Reshaping a minibinder against a PadR-family domain

A tyrosine on one of the target's helices marked the site, which extended across neighbouring strands to a glutamate-rich loop. The target was the transcription regulator PadR N-terminal domain-containing protein from the Microgenomates group, and the binder was a helical protein of 94 residues.

Target sequence: MRENTSHIIVENYYEPCILFLLSKKASYGYKLKKDLKIKLICEVNIGNLYRCLAKLHRGGYVTKYHEESAEGPERVMYRTTAEGLKLLQMWIHQLQREKKVVSKLIKQYTNALGV

Starting binder: QSLEEEVVDEYRVRYEDYVSALEYSVRRGRTGMGEAFLRAFEPEYLLFQEDIESVSGQLTPEELAYLQAFLQQLYEAFRRQVEEQMAREAAAAQ

Predicted complex (target, then binder):
């Protein structure tokens, strides 16, 4: 098959997934990447993940703080802010609308081919 | 934003977070942590090299060379900063 399937891309919505997981527990890049895949089936490369974290931080939707550790070096942790929860709520509302559109299209296509 | 620019932004955030953590450790009065910071950073550097290799087919040879040099530059900058802190600690202990 020589046709390029990269044009068949469902929109990336890993920003709301990040906001959600960071609202449950503070985390850092690689741990968050792992949890996104395991808990939400949301795959994101580490580069896009950190770029999204930077964007959310600049917008005040996540905060950074230092994790104190007796065992190893300190690290920067990320956590969703109250404003980030508001943004997440807006995302959920939009995703609900998109779900309805997608569901309707799939149903109509399936019914049409049943003829 | 190009894939090159995205990778640069990622490396910059990662570098800044490591620098901030080192500065915080110093503010807490911890000493002797230089080797621990280097050991924590080294695996991250290796993972970044693997990430660049995994997307190398989406980059021109010039973009790839630039990203590898930029990554090396950030790695050396962090090492230098840690080594300078270790030297300050050694001087203060004499």
């Amino acid at each position: 098959m020589r046709e390029n399937t990269s044009h068949i891309i469902v929109e990336n919505y890993y920003e709301p997934c990040i906001l959600f997981l960071l609202s449950k527990k503070a985390s850092y890049g690689y741990k968050l990447k792992k949890d996104l895949k395991i808990k939400l089936i949301c795959e994101v490369n580490i580069g896009n993940l950190y770029r999204c974290l930077a964007k959310l931080h600049r917008g005040g939707y996540v905060t950074k703080y230092h994790e104190e550790s007796a065992e190893g070096p300190e690290r920067v942790m990320y956590r969703t802010t109250a404003e980030g929860l508001k943004l997440l709520q807006m995302w959920i509302h939009q995703l609900q609308r998109e779900k309805k559109v997608v569901s309707k299209l799939i149903k109509q296509y399936t019914n049409a081919l049943g003829v | 934003q190009s894939l090159e620019e995205e990778v640069v932004d990622e490396y910059r955030v990662r570098y800044e977070d490591y620098v901030s953590a080192l500065e915080y450790s110093v503010r807490r009065g911890r000493t002797g942590m230089g080797e621990a910071f280097l050991r924590a950073f080294e695996p991250e550097y290796l993972l970044f090299q693997e990430d660049i290799e995994s997307v190398s087919g989406q980059l021109t040879p010039e973009e790839l060379a630039y990203l590898q040099a930029f990554l090396q530059q950030l790695y050396e900058a962090f090492r230098r900063q840690v080594e300078e802190q270790m030297a300050r600690e050694a001087a203060a202990a004499q």

Nobody measured binding here, and every structure and outcome came from a computer prediction. Each mutant carried one or more swaps in the binder and was compared with the template, the best design up to that point.

Mutant 1. E10T/F37K left the binder weaker in the prediction. On the binder's first helix, E10 had lain against target G47 and Y50, while F37 on the second helix had rested on P73 in the target's loop. The mutant could not be placed reliably, so the two swaps could not be judged separately.

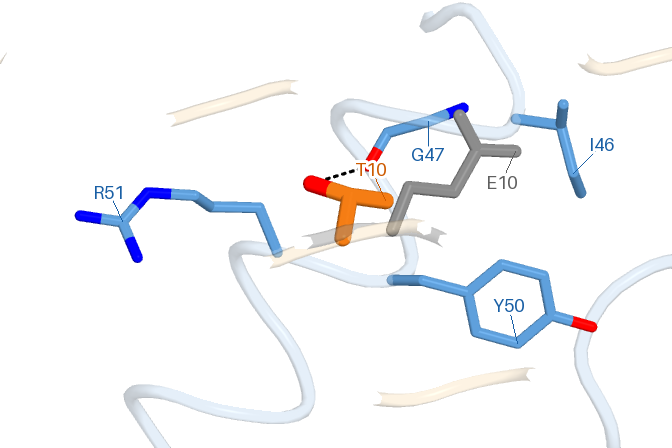
E10T near target I46, G47, Y50 and R51, with the old side chain gray, the new one orange and target residues blue. Throughout, dashed lines are the polar contacts of just the one model drawn; the text goes by what most predictions agree on, which may be fewer bonds.

Mutant 2. Under E6Q/Y18H, predicted affinity went up. Binder E6, on the first helix, had formed a salt bridge with target R51, which the neutral glutamine only grazed. Position 18 held no lasting contact either way, and binder L47 gained packing against target I46. These changes offered no clear explanation for the gain. The mutant became the template.

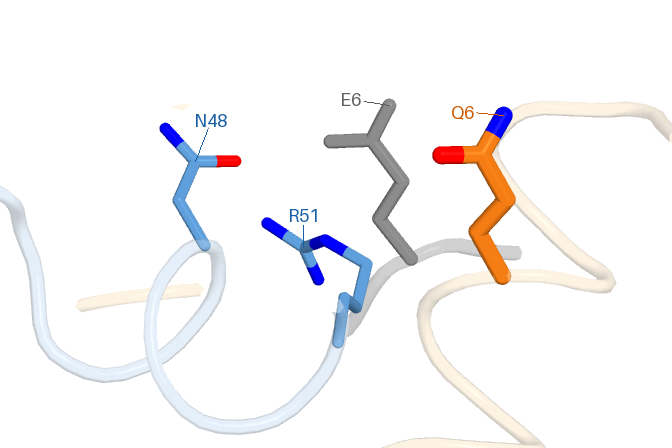
E6Q beside target N48 and R51.

Mutant 3. R14K/D17N was flagged in the model as probably far tighter than the template. On the first helix, K14 kept the arginine's packing on target Y50 but not on I46. N17 replaced a salt bridge to target K64 with a hydrogen bond, and still reached target Y78 and V76. Binder E10, V13 and E44 gained contacts with target R2, Y50 and I46 respectively, so a better overall fit may have mattered. Both swaps were carried forward.

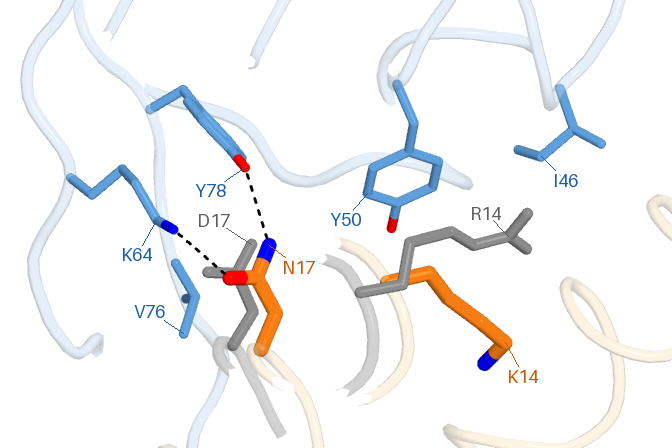
D17N and R14K with target I46, Y50, K64, V76 and Y78.

Mutant 4. For N17V/L47W, the computed guess was much weaker binding, and no dependable pose emerged. Valine could not supply binder N17's hydrogen bonds to target K64 and Y78. Tryptophan added bulk where the second helix's L47 had fitted against target Y30, K33 and I46. Either could have been responsible.

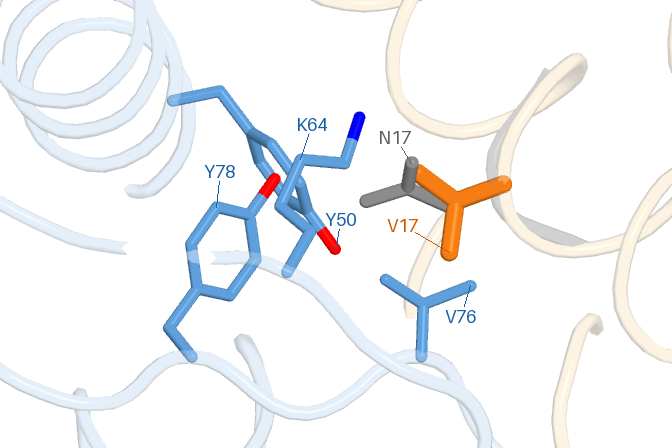
N17V, laid onto the earlier pose, near target Y50, K64, V76 and Y78.

Mutant 5. F37K alone left a far weaker predicted binder, with no convincing placement. Binder F37 had covered target P73 and E74. Aromatic rings pack well on proline, and a flexible, charged lysine presumably made a poor substitute, even with a glutamate nearby.

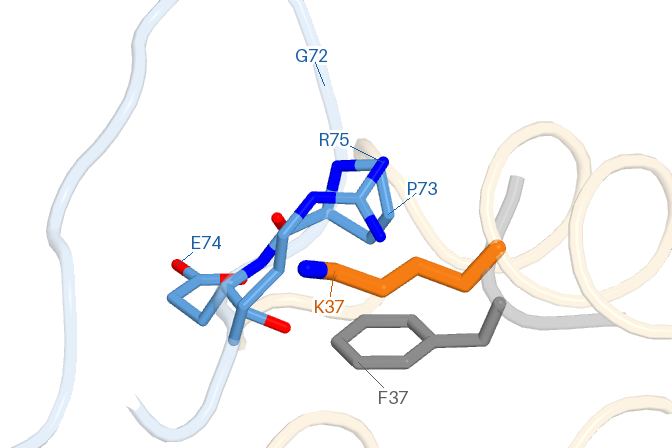
F37K, laid onto the earlier pose, near target G72, P73, E74 and R75.

Mutant 6. Under S20F/L47Y, modelled affinity fell sharply and the pose became uncertain. Binder S20, on the first helix, had donated or accepted a hydrogen bond with target H66, which a phenylalanine side chain could not do. Position 47 again received a large ring, so crowding was plausible at either spot.

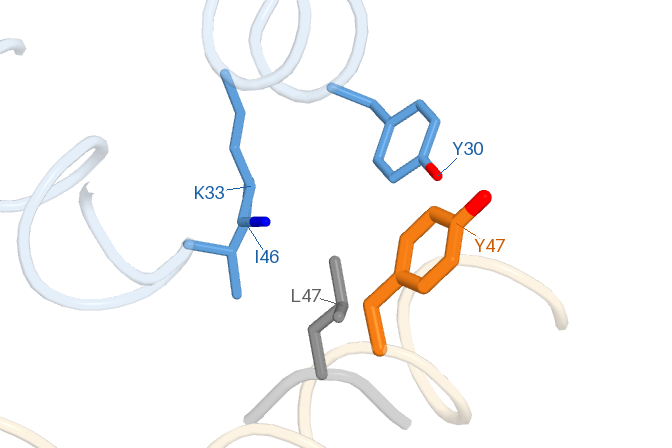
L47Y beside target Y30, K33 and I46.

Mutant 7. A40K/E44L came out of the prediction as probably far looser, without a trustworthy pose. On the second helix, A40 had just brushed target P73 and R75, and E44 had hydrogen-bonded to target Y50 and the backbone of Y30. Leucine removed that bonding ability, while lysine may have put positive charge too near the target's arginine.

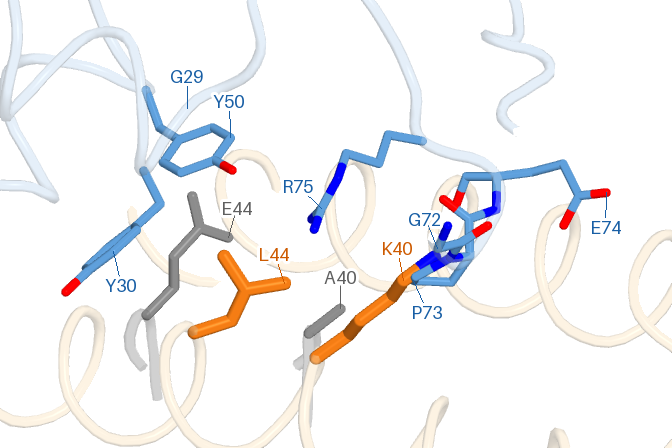
E44L and A40K, laid onto the earlier pose, near target Y30, Y50, P73 and R75.

Mutant 8. The model's guess was that D51F greatly weakened binding, and it found no reliable arrangement. In this template, D51 on the second helix had packed against target N45 and R2 and formed a salt bridge with the latter. Losing that charge pair was a plausible cause in this background.

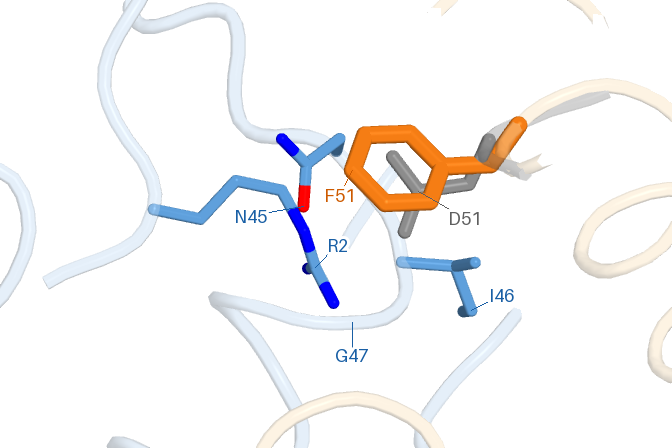
D51F, laid onto the earlier pose, near target R2, N45, I46 and G47.

Mutant 9. E44D/D51F also left the binder much weaker by prediction, its position unresolved. The shorter aspartate might not have reached target Y30 and Y50, but D51F had already done comparable harm alone, so little could be inferred about E44D.

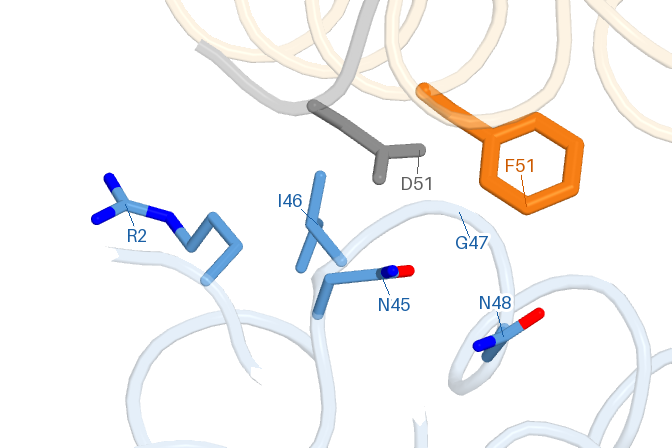
D51F near target R2, N45, I46, G47 and N48.

Mutant 10. Under K14M, computed affinity rose. Methionine packed on target Y50 as lysine had, although binder E44 lost its contact with target I46. An uncharged side chain probably suited the aromatic ring better, since it could lie there without a charge needing water. This became the template.

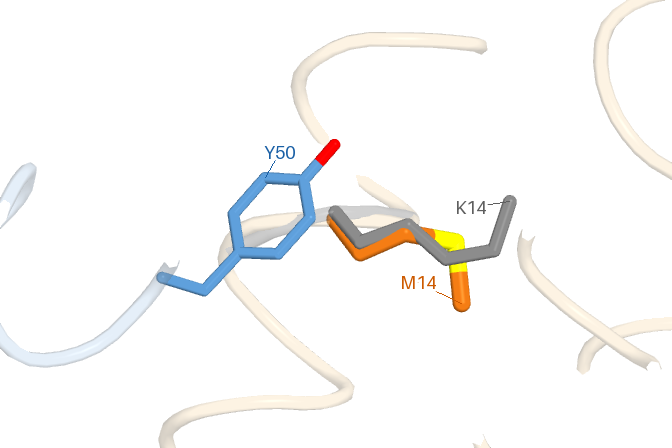
K14M against target Y50.

Mutant 11. V7K/F37Y/L47W was flagged as probably far looser in the model. K7, on the first helix, only skimmed target G47. Binder W47 kept the leucine's partners, and Y37 stayed on target P73 while exchanging packing on E74 for hydrogen bonds. Binder A21 and S25 stopped packing on target E74, though other loop contacts appeared. The contacts did not readily explain so large a drop.

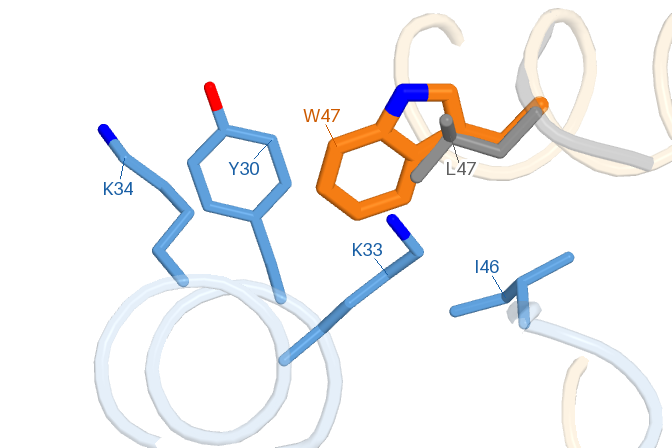
L47W among target Y30, K33, K34 and I46.

Mutant 12. For F37L/F48I, the computed guess was a large loss of binding. On the second helix, L37 kept target P73 but lost E74, and I48 kept target I46 but lost G47 and Y50. Both smaller side chains covered less of the target than the rings had, which probably outweighed the new polar contacts along the loop.

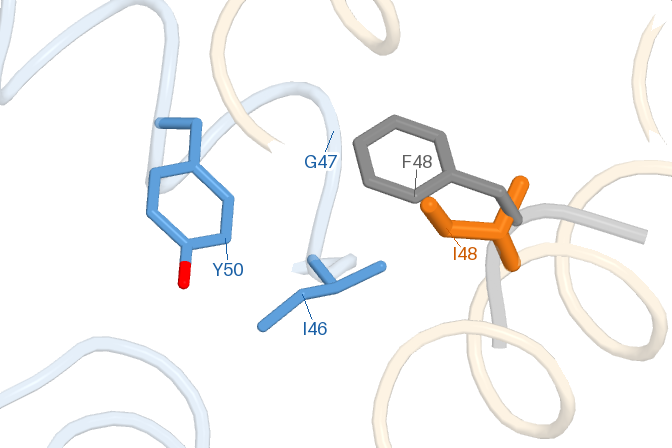
F48I near target I46, G47 and Y50.

Mutant 13. R27H/R30K/F48Y left a weaker predicted binder. Position 27, on the first helix, lost a marginal contact with target H66. K30, in the binder's loop, preserved the salt bridge to target E74, and Y48 kept the phenylalanine's partners. Binder S25 and R28 each lost a contact with the target's loop, suggesting a poorer fit there without implicating any one swap.

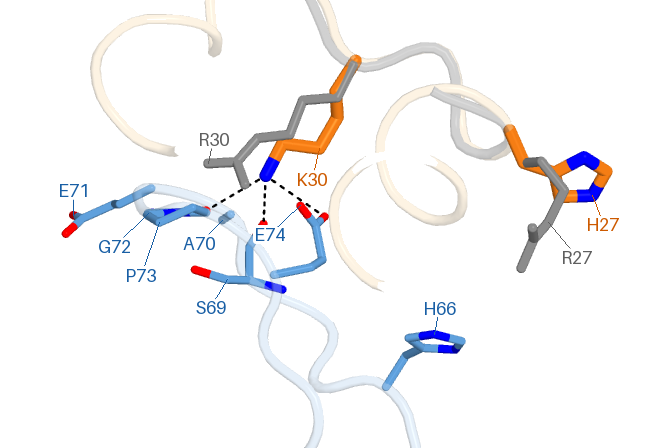
R30K and R27H near target H66 and the loop from S69 to E74.

Mutant 14. Under Y24H/E44Y, predicted affinity dropped steeply. H24, on the first helix, kept target H66 but no longer reached E74. Binder Y44 packed on target Y30, I46 and Y50, yet lacked the glutamate's hydrogen bond to Y50. Binder N17 also lost its bond to target K64, and A21 came away from target E74 and R75, so the first helix may have been less well seated.

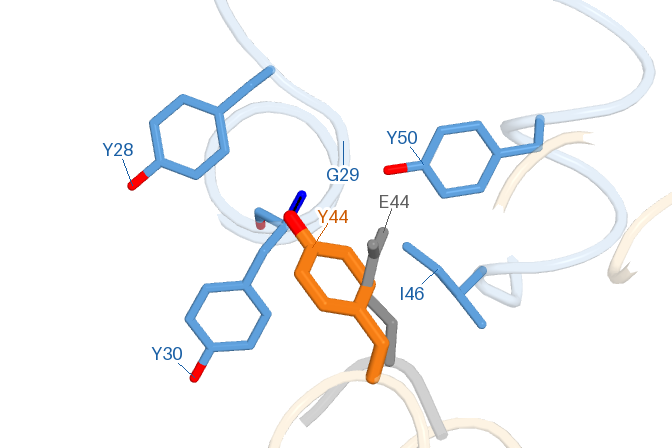
E44Y among target Y28, G29, Y30, I46 and Y50.

Mutant 15. R30A/M33D registered in the model as probably far looser. Binder R30 had paired with target E74 and bonded to the backbone of E71 and G72, while M33 on the second helix had packed on target G72 and P73. Neither replacement held a stable contact. Removing a positive charge and adding a negative one likely suited this acidic loop badly.

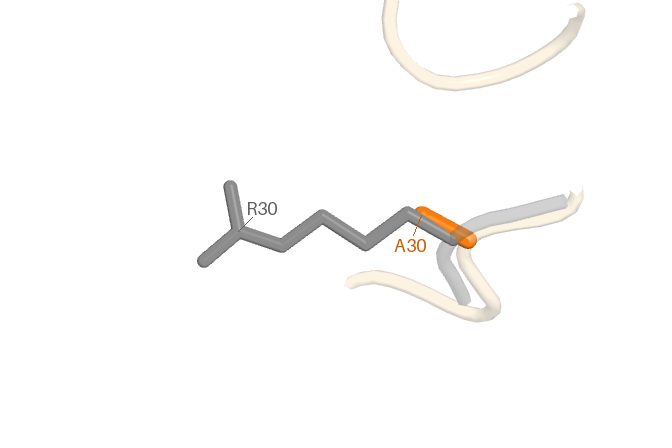
R30A, with the old binder laid onto the new pose and no target residue close enough to draw.

Mutant 16. The model's guess was that E10Q/M14F left binding about unchanged. Binder Q10 kept its packing on target G47 and R51 and added a hydrogen bond to the G47 backbone. F14, nonpolar like methionine, still lay on target Y50. The extra bonding brought no clear benefit, and the template stayed.

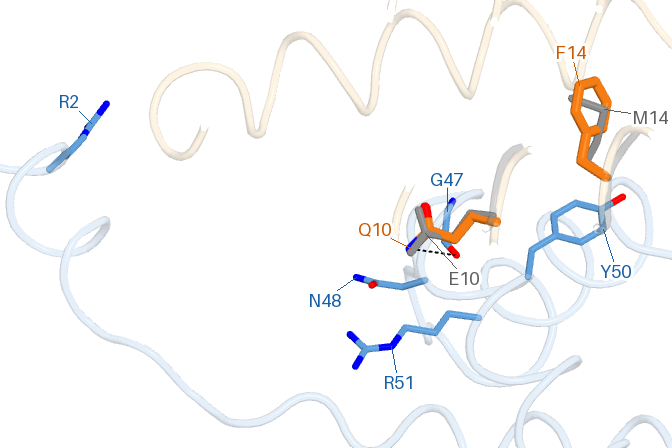
E10Q and M14F near target R2, G47, N48, Y50 and R51.

Mutant 17. N17D/E42D/Y66F left the binder stronger in the prediction. Binder D17 restored the salt bridge to target K64, kept the hydrogen bond to Y78, and packed on V76 and Y78. Positions 42 and 66, on the second and third helices, had no lasting target contacts, and binder E44 and D51 each lost one. The charge pair was a plausible contributor, although asparagine had featured in an earlier gain. All three swaps entered the template.

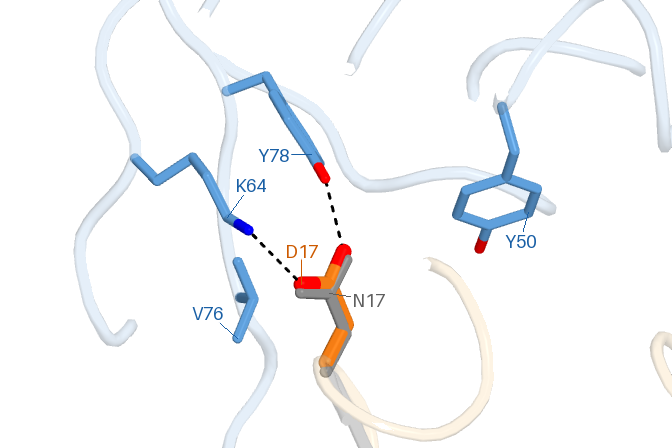
N17D near target Y50, K64, V76 and Y78.

Mutant 18. Under Q6L/D51F, computed affinity held steady. Binder L6 packed on target R51 in place of a hydrogen bond, and F51 packed on target N45, I46 and G47. By now binder D51 hardly met the target and had no salt bridge to lose, which may explain why D51F was tolerated here, though Q6L could have compensated. The template was retained.

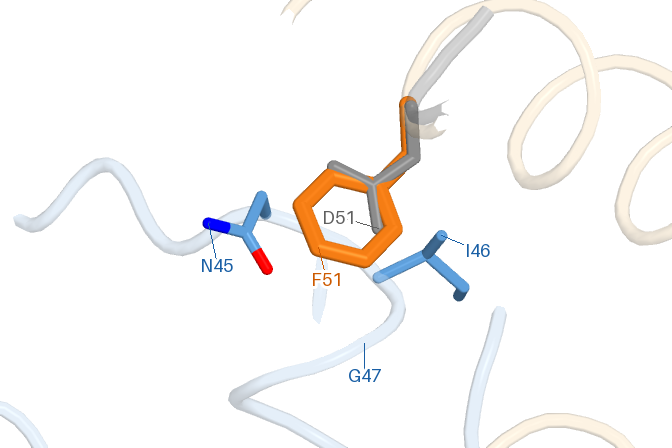
D51F beside target N45, I46 and G47.

Mutant 19. S25P/R28M was flagged by the prediction as probably far looser. Binder S25 and R28, late in the first helix, had held target E74 through a hydrogen bond and a salt bridge. Both were lost, as were several contacts between binder R30 and the target's loop. Proline may also have distorted the helix.

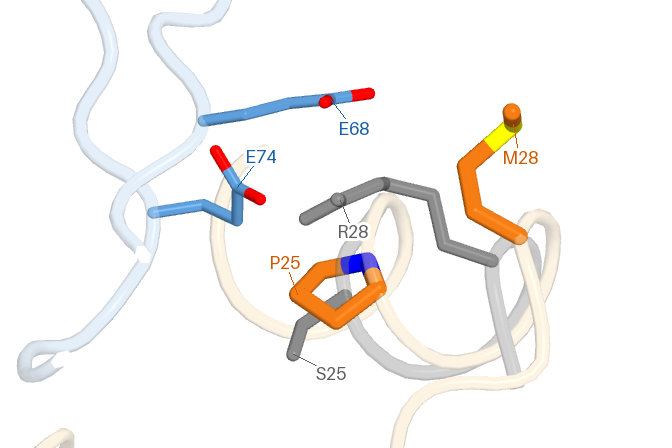
R28M and S25P near target E68 and E74.

Mutant 17 was the best design overall, with a confidently modelled interface and predicted binding far better than the start. Its net changes were E6Q/R14M/Y18H/E42D/Y66F, position 17 having returned to aspartate.

Final binder: QSLEEQVVDEYRVMYEDHVSALEYSVRRGRTGMGEAFLRAFDPEYLLFQEDIESVSGQLTPEELAFLQAFLQQLYEAFRRQVEEQMAREAAAAQ

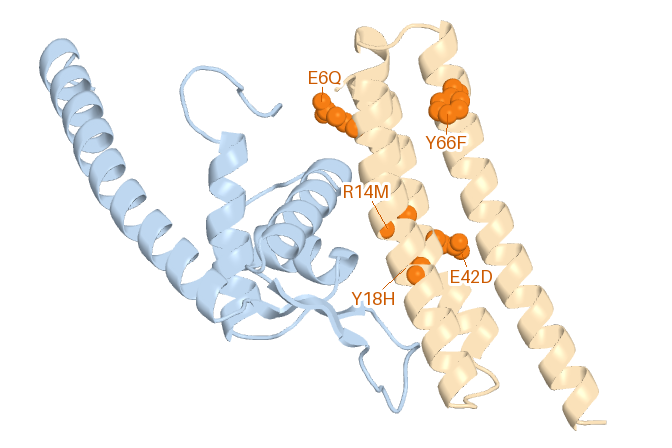
The final complex, with the target pale blue, the binder pale orange and side chains that differ from the start as orange spheres.

Around target Y50, the predictions favored a nonpolar side chain at binder position 14, phenylalanine at 48 and a hydrogen-bonding glutamate at 44, with leucine at 47 against target Y30, K33 and I46. At the target's strands they favored small polar groups: aspartate or asparagine at binder 17 for K64 and Y78, and serine at 20 for H66. For the target's acidic loop, they favored binder Y24, S25, R28 and R30 around E74, and M33 and F37 over P73.

The predictions argued against lysine at binder 37, stripping positive charge from beside the loop, bulky rings at 47 and smaller replacements for the two phenylalanines, although only the first was tested alone. Binder positions 6 and 10 appeared more forgiving, and the value of an acid at 51 seemed to depend on whether it paired with target R2.